# Nanobody design against acylphosphatase

Target, acylphosphatase: MCRAHVTVRGRVQGVAFRYFTKEKANSLGVKGWVRNLPDGRVECELEGRVDAVKSLIDFLREGPRLAKVTGLDVEWLEYSGRYNDFRIVF

Starting nanobody, numbered sequentially along the chain: QVQLQESGGGLVQAGGSLRLSCAASGTTSSKYDSGWYRQAPGKQREWVAGINEFGKTFYADFVKGRFTISRDNAKNTVFLQMNSLKPEDTAVYYCNREDESGYDGDGPWGKGTQVTVSS

A model of the two together, with the target as the first chain:
Amino acid sequence: MCRAHVTVRGRVQGVAFRYFTKEKANSLGVKGWVRNLPDGRVECELEGRVDAVKSLIDFLREGPRLAKVTGLDVEWLEYSGRYNDFRIVF
Amino acid sequence: QVQLQESGGGLVQAGGSLRLSCAASGTTSSKYDSGWYRQAPGKQREWVAGINEFGKTFYADFVKGRFTISRDNAKNTVFLQMNSLKPEDTAVYYCNREDESGYDGDGPWGKGTQVTVSS
């Protein structure tokens, strides 16, 4: 079990990025949240099995088909156990 | 639950204009992302334009200034003004919406509206 704080750069807002992130997270059993930042980036926190979190990060680095990801930053954190679902936050 | 309905499609000659509407119900939130997408027969759905929760707009490269996305929160409606239409713009156009209230049961997509551009 692990937790990651991720920020995503590119054409990642207005392209259903958060929707596809939530759908992928649910399919992998990853908990946490995703939100838009005012500067155009997407920010998320991902928590779950190490292999599932890494798979979700790989998905985000490629970007959903409708987005264009130009960069991604990951900070690995200790598992918190505080998330029970994956949510889009505003 | 959010429900989306696209309208405003139709048949138009090349060079013409159409204004698409995406009316939402089941939500009154002014904080949302929305976008327009299109799918031609035998092709994958592609992104056309987007507007984020802060009001910033984004466009696919092929739009080249011909389309404008906008919204009217009083009408709970997002628009796509399409000018200088070309035959290659022929597709079913879908909207989506992402807000705190969630999505309809079929995901974030509306049912679509057909745009047909004759040469």

Every structure and outcome here is computed, and none rests on a binding measurement.

## The CDR loops

Trial 1. What follows from changing binder Phe54 to Gly in CDR2?

Result: The variant underperforms in silico against the parent, the best design so far, and has no reliable pose. Phe54 rests against target Asn36, Leu37 and Pro38, a surface that glycine presumably cannot cover without a side chain.

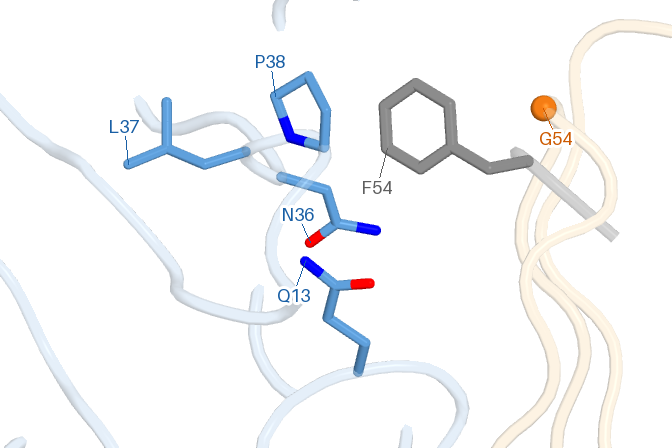
Phe54 to Gly beside target Asn36, Leu37 and Pro38, with the old side chain gray, the new one orange and target residues blue. In every panel, a dashed line is a polar contact in that particular model; the text counts only contacts that most of the models share.

Trial 2. How do binder Lys56 to Ile and Tyr103 to Arg fare together?

Result: The pair underperforms in silico, leaving the pose uncertain. Lys56 has no persistent contact in the parent, whereas Tyr103 lies against target Tyr19. Losing that aromatic pairing may matter, but either replacement could be responsible.

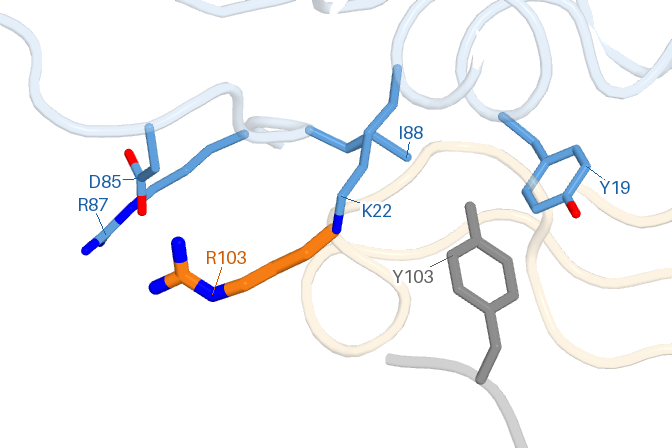
Tyr103 to Arg, overlaid on the parent's pose, near target Tyr19, Lys22 and Arg87.

Trial 3. What does binder Lys31 to Trp do in CDR1?

Result: It underperforms the parent in silico. Lys31 touches target Phe90, and an aromatic partner might seem suitable, yet no dependable pose emerges. The rigid indole may fit less easily than a flexible lysine.

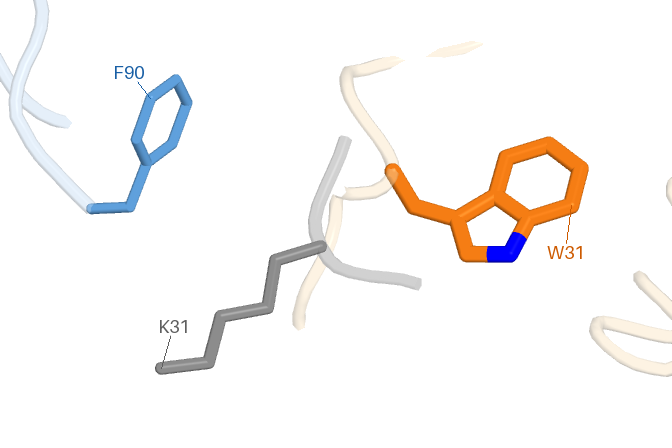
Lys31 to Trp beside target Phe90.

Trial 4. What comes of binder Gly50 to Leu with Asp99 to Phe?

Result: In silico, the variant underperforms, and its placement is unresolved. The original residues only graze target Gly14 and Phe90, respectively. Either larger side chain could crowd the interface.

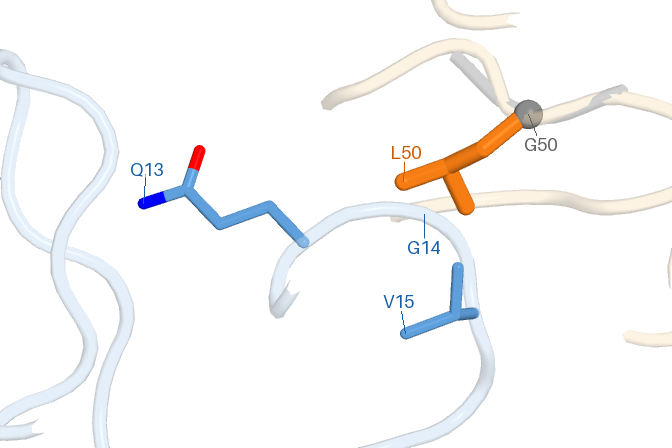
Gly50 to Leu, overlaid on the parent's pose, near target Gln13, Gly14 and Val15.

Trial 5. How does binder Glu53 to Arg compare?

Result: This replacement underperforms in silico and gives no trustworthy pose. Glu53 forms a salt bridge with target Arg18 and a hydrogen bond with target Asn36. Reversing its charge probably turns attraction to Arg18 into repulsion.

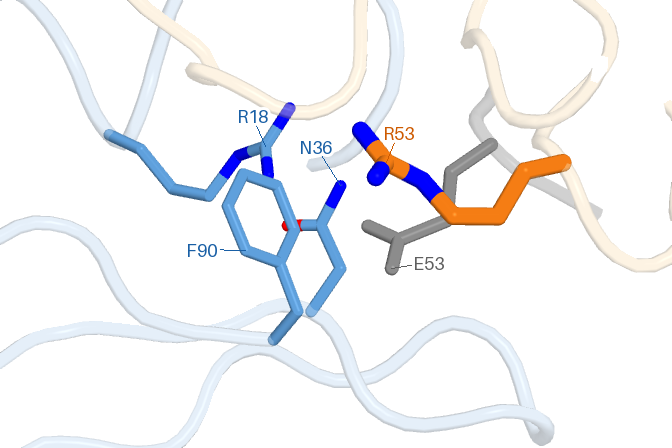
Glu53 to Arg near target Arg18, Asn36 and Phe90.

Trial 6. What is the effect of binder Tyr59 to Phe in CDR2?

Result: The variant roughly matches the parent in silico and is not kept. Tyr59 only brushes target Arg11, and Phe59 makes no lasting contact, so the hydroxyl seems dispensable. Elsewhere, binder Asn52 gains packing against target Gln13, while binder Trp47 loses its hydrogen bond to the target's Gly14 backbone.

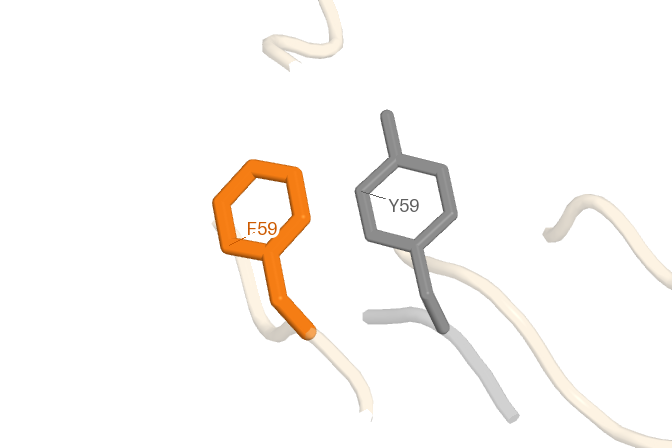
Tyr59 to Phe, with no target residue close enough to draw.

Trial 7. What happens with binder Asn96 to Leu and Glu100 to Tyr in CDR3?

Result: The pair outperforms the parent in silico by a wide margin, and both replacements carry forward. Asn96 scarcely reaches target Ala16, but Leu96 settles against target Val15, Ala16 and Leu66, a nonpolar patch that suits leucine. Tyr100 gives up Glu100's contact with target Phe90 and just skims target Tyr19, while binder Tyr32 now meets target Ile88 and Phe90. Better hydrophobic burial is a plausible explanation, though neither replacement is tested alone.

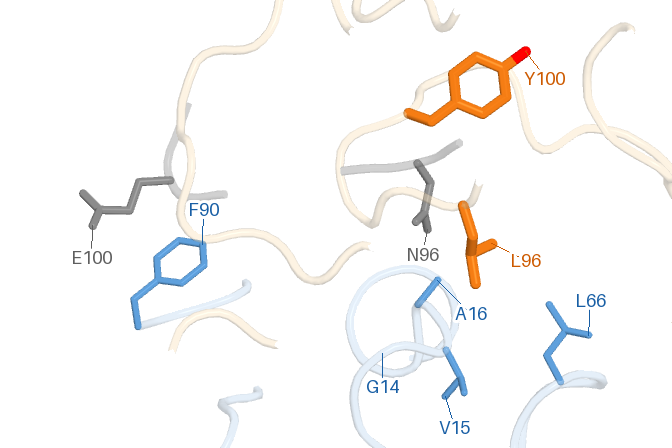
Asn96 to Leu and Glu100 to Tyr, with target Val15, Ala16, Leu66 and Phe90.

## Around target Gly14 and Arg18, and the flanking surfaces

Trial 8. How does the new parent respond to binder Asp33 to Tyr in CDR1?

Result: The variant underperforms badly in silico, with no reliable pose. Asp33 pairs with the charge of target Arg18 and hydrogen-bonds to target Asn36 and the Gly14 backbone. A large, neutral ring is unlikely to reproduce that compact network.

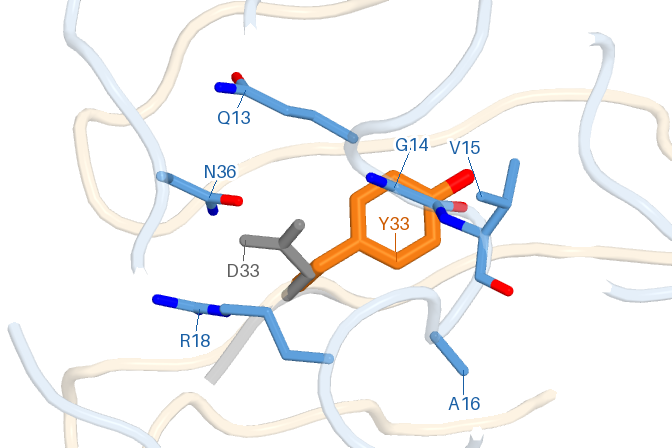
Asp33 to Tyr, overlaid on the parent's pose, among target Gly14, Arg18 and Asn36.

Trial 9. And binder Asp33 to Ala?

Result: Alanine underperforms in silico, though less severely than tyrosine. It makes only glancing contact with target Gln13, Gly14, Arg18 and Asn36. The pose shifts, and binder Asn52 and Lys56 hydrogen-bond to the target backbone at Pro38 and Asp39, apparently without making up for the lost carboxylate.

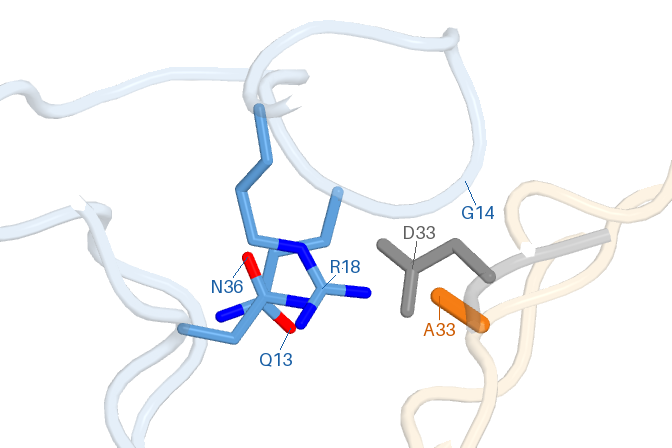
Asp33 to Ala among target Gln13, Gly14, Arg18 and Asn36.

Trial 10. What do binder Asp104 to Lys and Gly105 to Leu achieve in CDR3?

Result: Together they underperform in silico. Neither original residue holds a steady contact, nor does Lys104. Leu105 reaches target Phe20 and bonds through its backbone to target Arg65. However, binder Tyr32 leaves target Ile88 and Phe90, and binder Trp47 loses its bond to target Gly14, so the new contacts may cost more than they add.

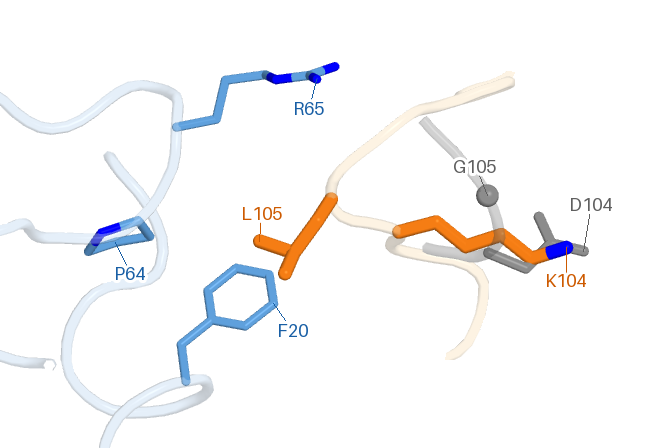
Gly105 to Leu and Asp104 to Lys, with the parent overlaid on the new pose, near target Phe20, Pro64 and Arg65.

Trial 11. How does binder Phe58 to Thr fare in CDR2?

Result: Threonine underperforms the parent in silico. The phenyl ring lies against target Gln13, which the shorter side chain hardly reaches. Binder Tyr32 also loses target Ile88, suggesting that the ring helps seat the wider interface.

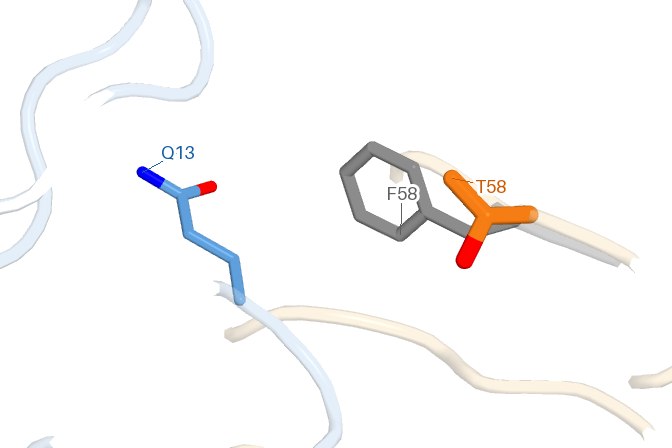
Phe58 to Thr beside target Gln13.

Trial 12. What about binder Asp33 to Leu?

Result: In silico it underperforms by a large margin, and the pose is indeterminate. Leucine resembles aspartate in branching but offers no charge or hydrogen bonds to target Gly14, Arg18 and Asn36, probably leaving their polar groups unsatisfied.

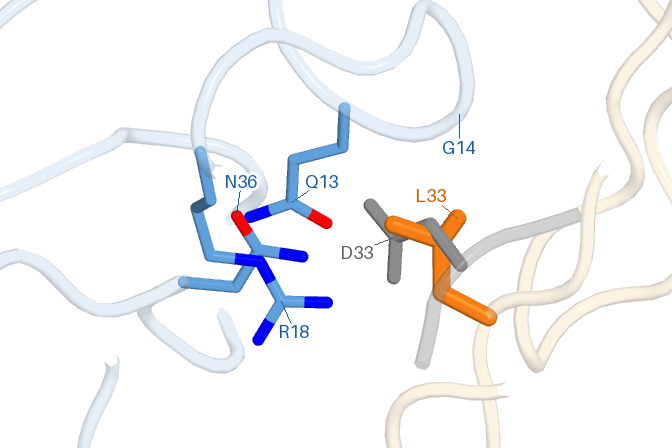
Asp33 to Leu among target Gln13, Gly14, Arg18 and Asn36.

Trial 13. What follows from binder Tyr32 to Asn with Tyr103 to Gln?

Result: The combination underperforms in silico. Tyr32 covers target Ile88 and Phe90, whereas Asn32 only grazes target Arg18 and Phe90. Gln103 keeps none of Tyr103's packing against target Tyr19 and Phe20. Small amides seem poor substitutes on these hydrophobic surfaces, although their separate effects are unknown.

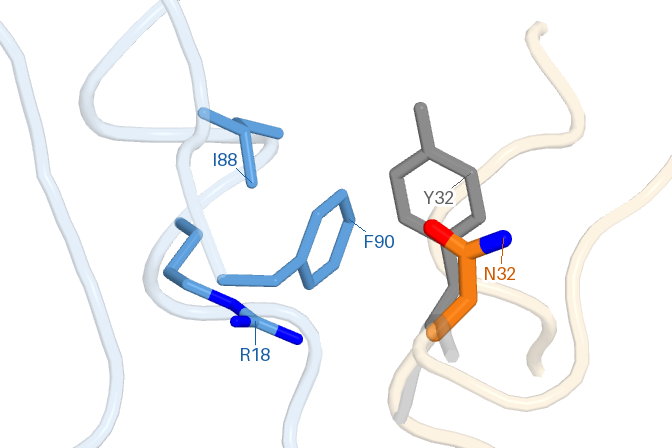
Tyr32 to Asn near target Arg18, Ile88 and Phe90.

Trial 14. How does binder Asp33 to Glu compare?

Result: Glutamate underperforms heavily in silico. It retains the salt bridge to target Arg18 and the hydrogen bonds to target Gly14 and Asn36, so those interactions do not explain the drop. The extra methylene may displace other residues, since binder Tyr32 loses target Ile88 and Phe90, and binder Leu96 loses target Leu66.

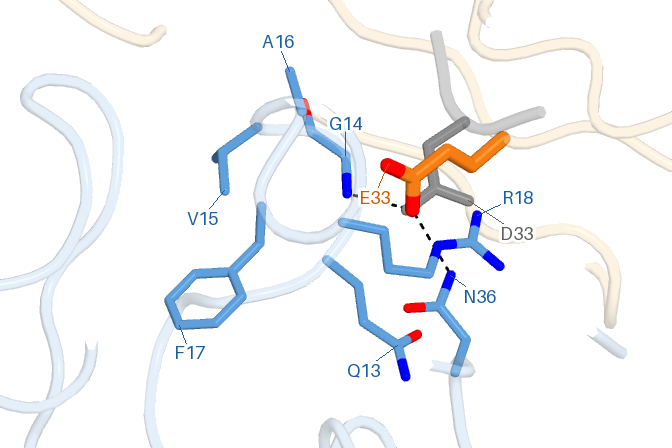
Asp33 to Glu among target Gly14, Arg18 and Asn36.

Trial 15. What comes of binder Tyr32 to Lys with Gly50 to Arg?

Result: This variant greatly underperforms in silico and has no credible pose. It removes the ring covering target Ile88 and Phe90 and adds bulk beside target Gly14. Space at binder position 50 may be tight, as trial 4 also suggests, but neither trial isolates it.

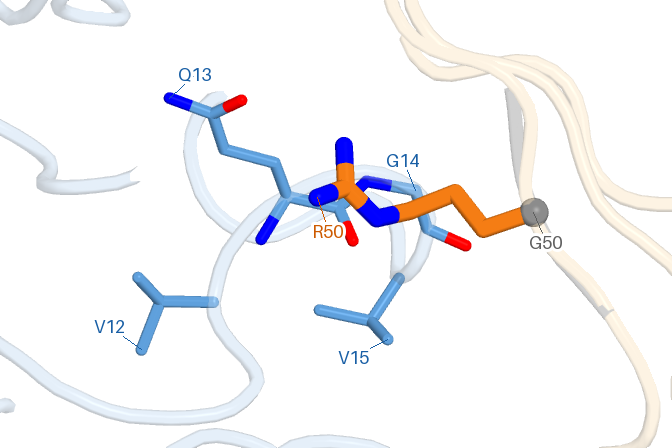
Gly50 to Arg, overlaid on the parent's pose, near target Gln13, Gly14 and Val15.

## CDR3 and its neighbors across the interface

Trial 16. What does binder Glu98 to Trp do?

Result: It underperforms sharply in silico, leaving the pose in doubt. Glu98 fits against target Ala16, Arg18 and Tyr19, forming a salt bridge with Arg18 and a hydrogen bond to its backbone. Tryptophan lacks the charge and is probably too bulky here.

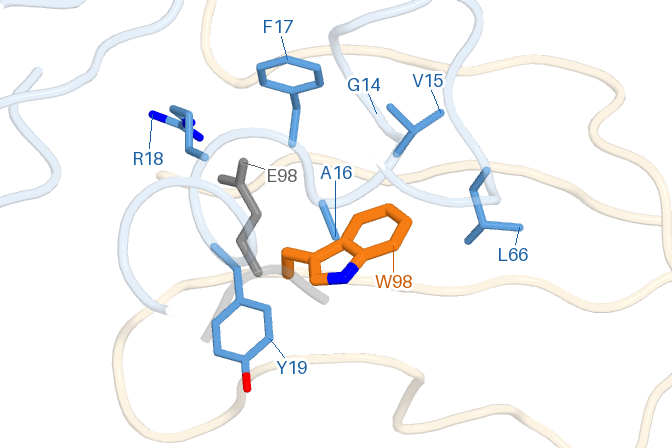
Glu98 to Trp near target Ala16, Arg18 and Tyr19.

Trial 17. How does binder Asp106 to Leu fare?

Result: Leucine outperforms in silico, and the variant becomes the parent. Asp106 has no stable contact, while Leu106 meets target Ala16, a natural nonpolar partner. The pose also moves: binder Lys31 and Tyr32 release target Phe90, binder Asn52 bonds to the target's Pro38 backbone, and binder Lys56 reaches target Asp39. The gain may reflect this reseating as well as the leucine's own contact.

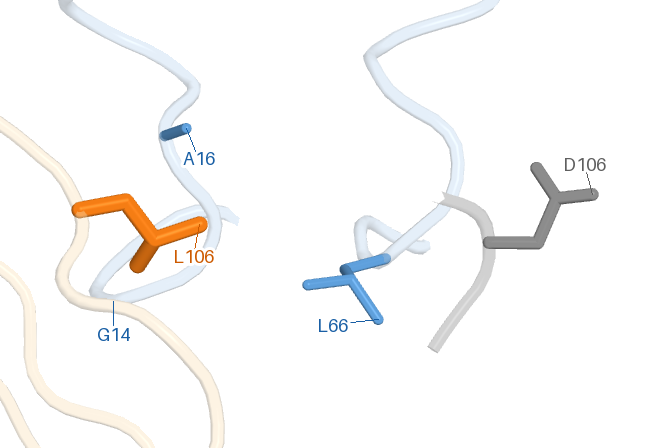
Asp106 to Leu, with the earlier binder overlaid on the new pose, near target Gly14, Ala16 and Leu66.

Trial 18. What happens with binder Phe54 to Ala and Tyr100 to Phe?

Result: The pair underperforms markedly in silico. Ala54 loses the packing against target Asn36, Leu37 and Pro38. In this parent, Tyr100 lies against target Arg18, Tyr19, Ile88 and Phe90 and hydrogen-bonds to the Tyr19 backbone; Phe100 merely brushes Tyr19 in a shifted pose. Trial 1 supports a role for the ring at 54, but the missing hydroxyl could also contribute.

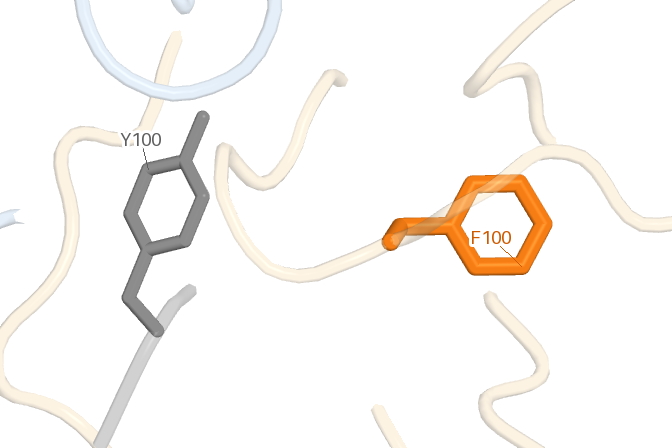
Tyr100 to Phe, with the parent overlaid on the new pose and no target residue close enough to draw.

Trial 19. How do binder Asp33 to Tyr and Phe54 to Trp fare together?

Result: They underperform the parent in silico. Trp54 preserves the packing against target Asn36, Leu37 and Pro38. Tyr33 still touches target Gln13 and Gly14 but loses aspartate's salt bridge and hydrogen bonds. Given trial 8, Tyr33 is the likelier cause, and the effect of Trp54 alone remains open.

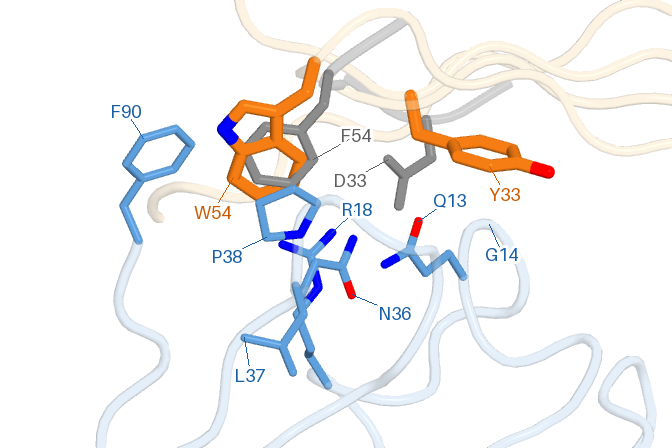
Asp33 to Tyr and Phe54 to Trp, with target Gly14, Arg18, Asn36, Leu37 and Pro38.

## What the target favors

The best design comes from trial 17 and carries Asn96 to Leu, Glu100 to Tyr and Asp106 to Leu. It far outperforms the starting nanobody in silico, with a confidently predicted interface.

Final sequence: QVQLQESGGGLVQAGGSLRLSCAASGTTSSKYDSGWYRQAPGKQREWVAGINEFGKTFYADFVKGRFTISRDNAKNTVFLQMNSLKPEDTAVYYCLREDYSGYDGLGPWGKGTQVTVSS

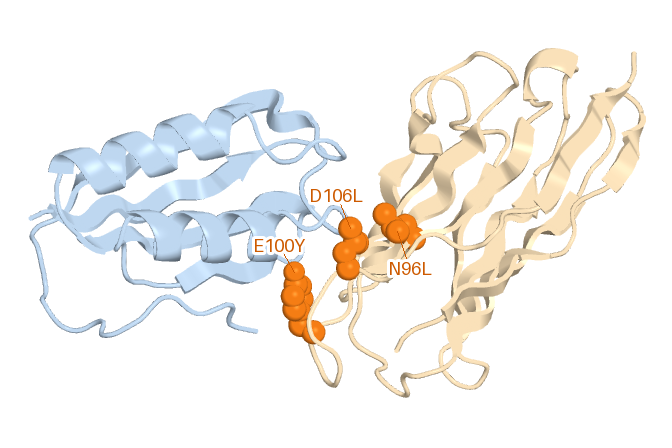
The final complex, with the target pale blue, the binder pale orange and side chains that differ from the start as orange spheres.

The predictions favor an acidic center, with binder Asp33, Glu53 and Glu98 all pairing with target Arg18. Asp33 and Glu53 also bond to target Asn36, and Glu98 to the target backbone from Gly14 to Ala16. Length seems to matter alongside charge, since even glutamate cannot stand in for Asp33.

Around that center, the models favor aromatic rings: binder Phe54 against target Asn36 to Pro38, binder Phe58 now against target Asp39 and Gly40, and binder Tyr100 across target Tyr19, Ile88 and Phe90. Nonpolar side chains suit target Ala16 and Leu66, met by binder Leu106 and Trp109. Leu96 arrives with the largest gain, though it is not among the final pose's main contacts.

The predictions argue against removing or reversing the central negative charges, shrinking the contacting rings, and adding bulk at binder positions 31, 33, 98 and possibly 50.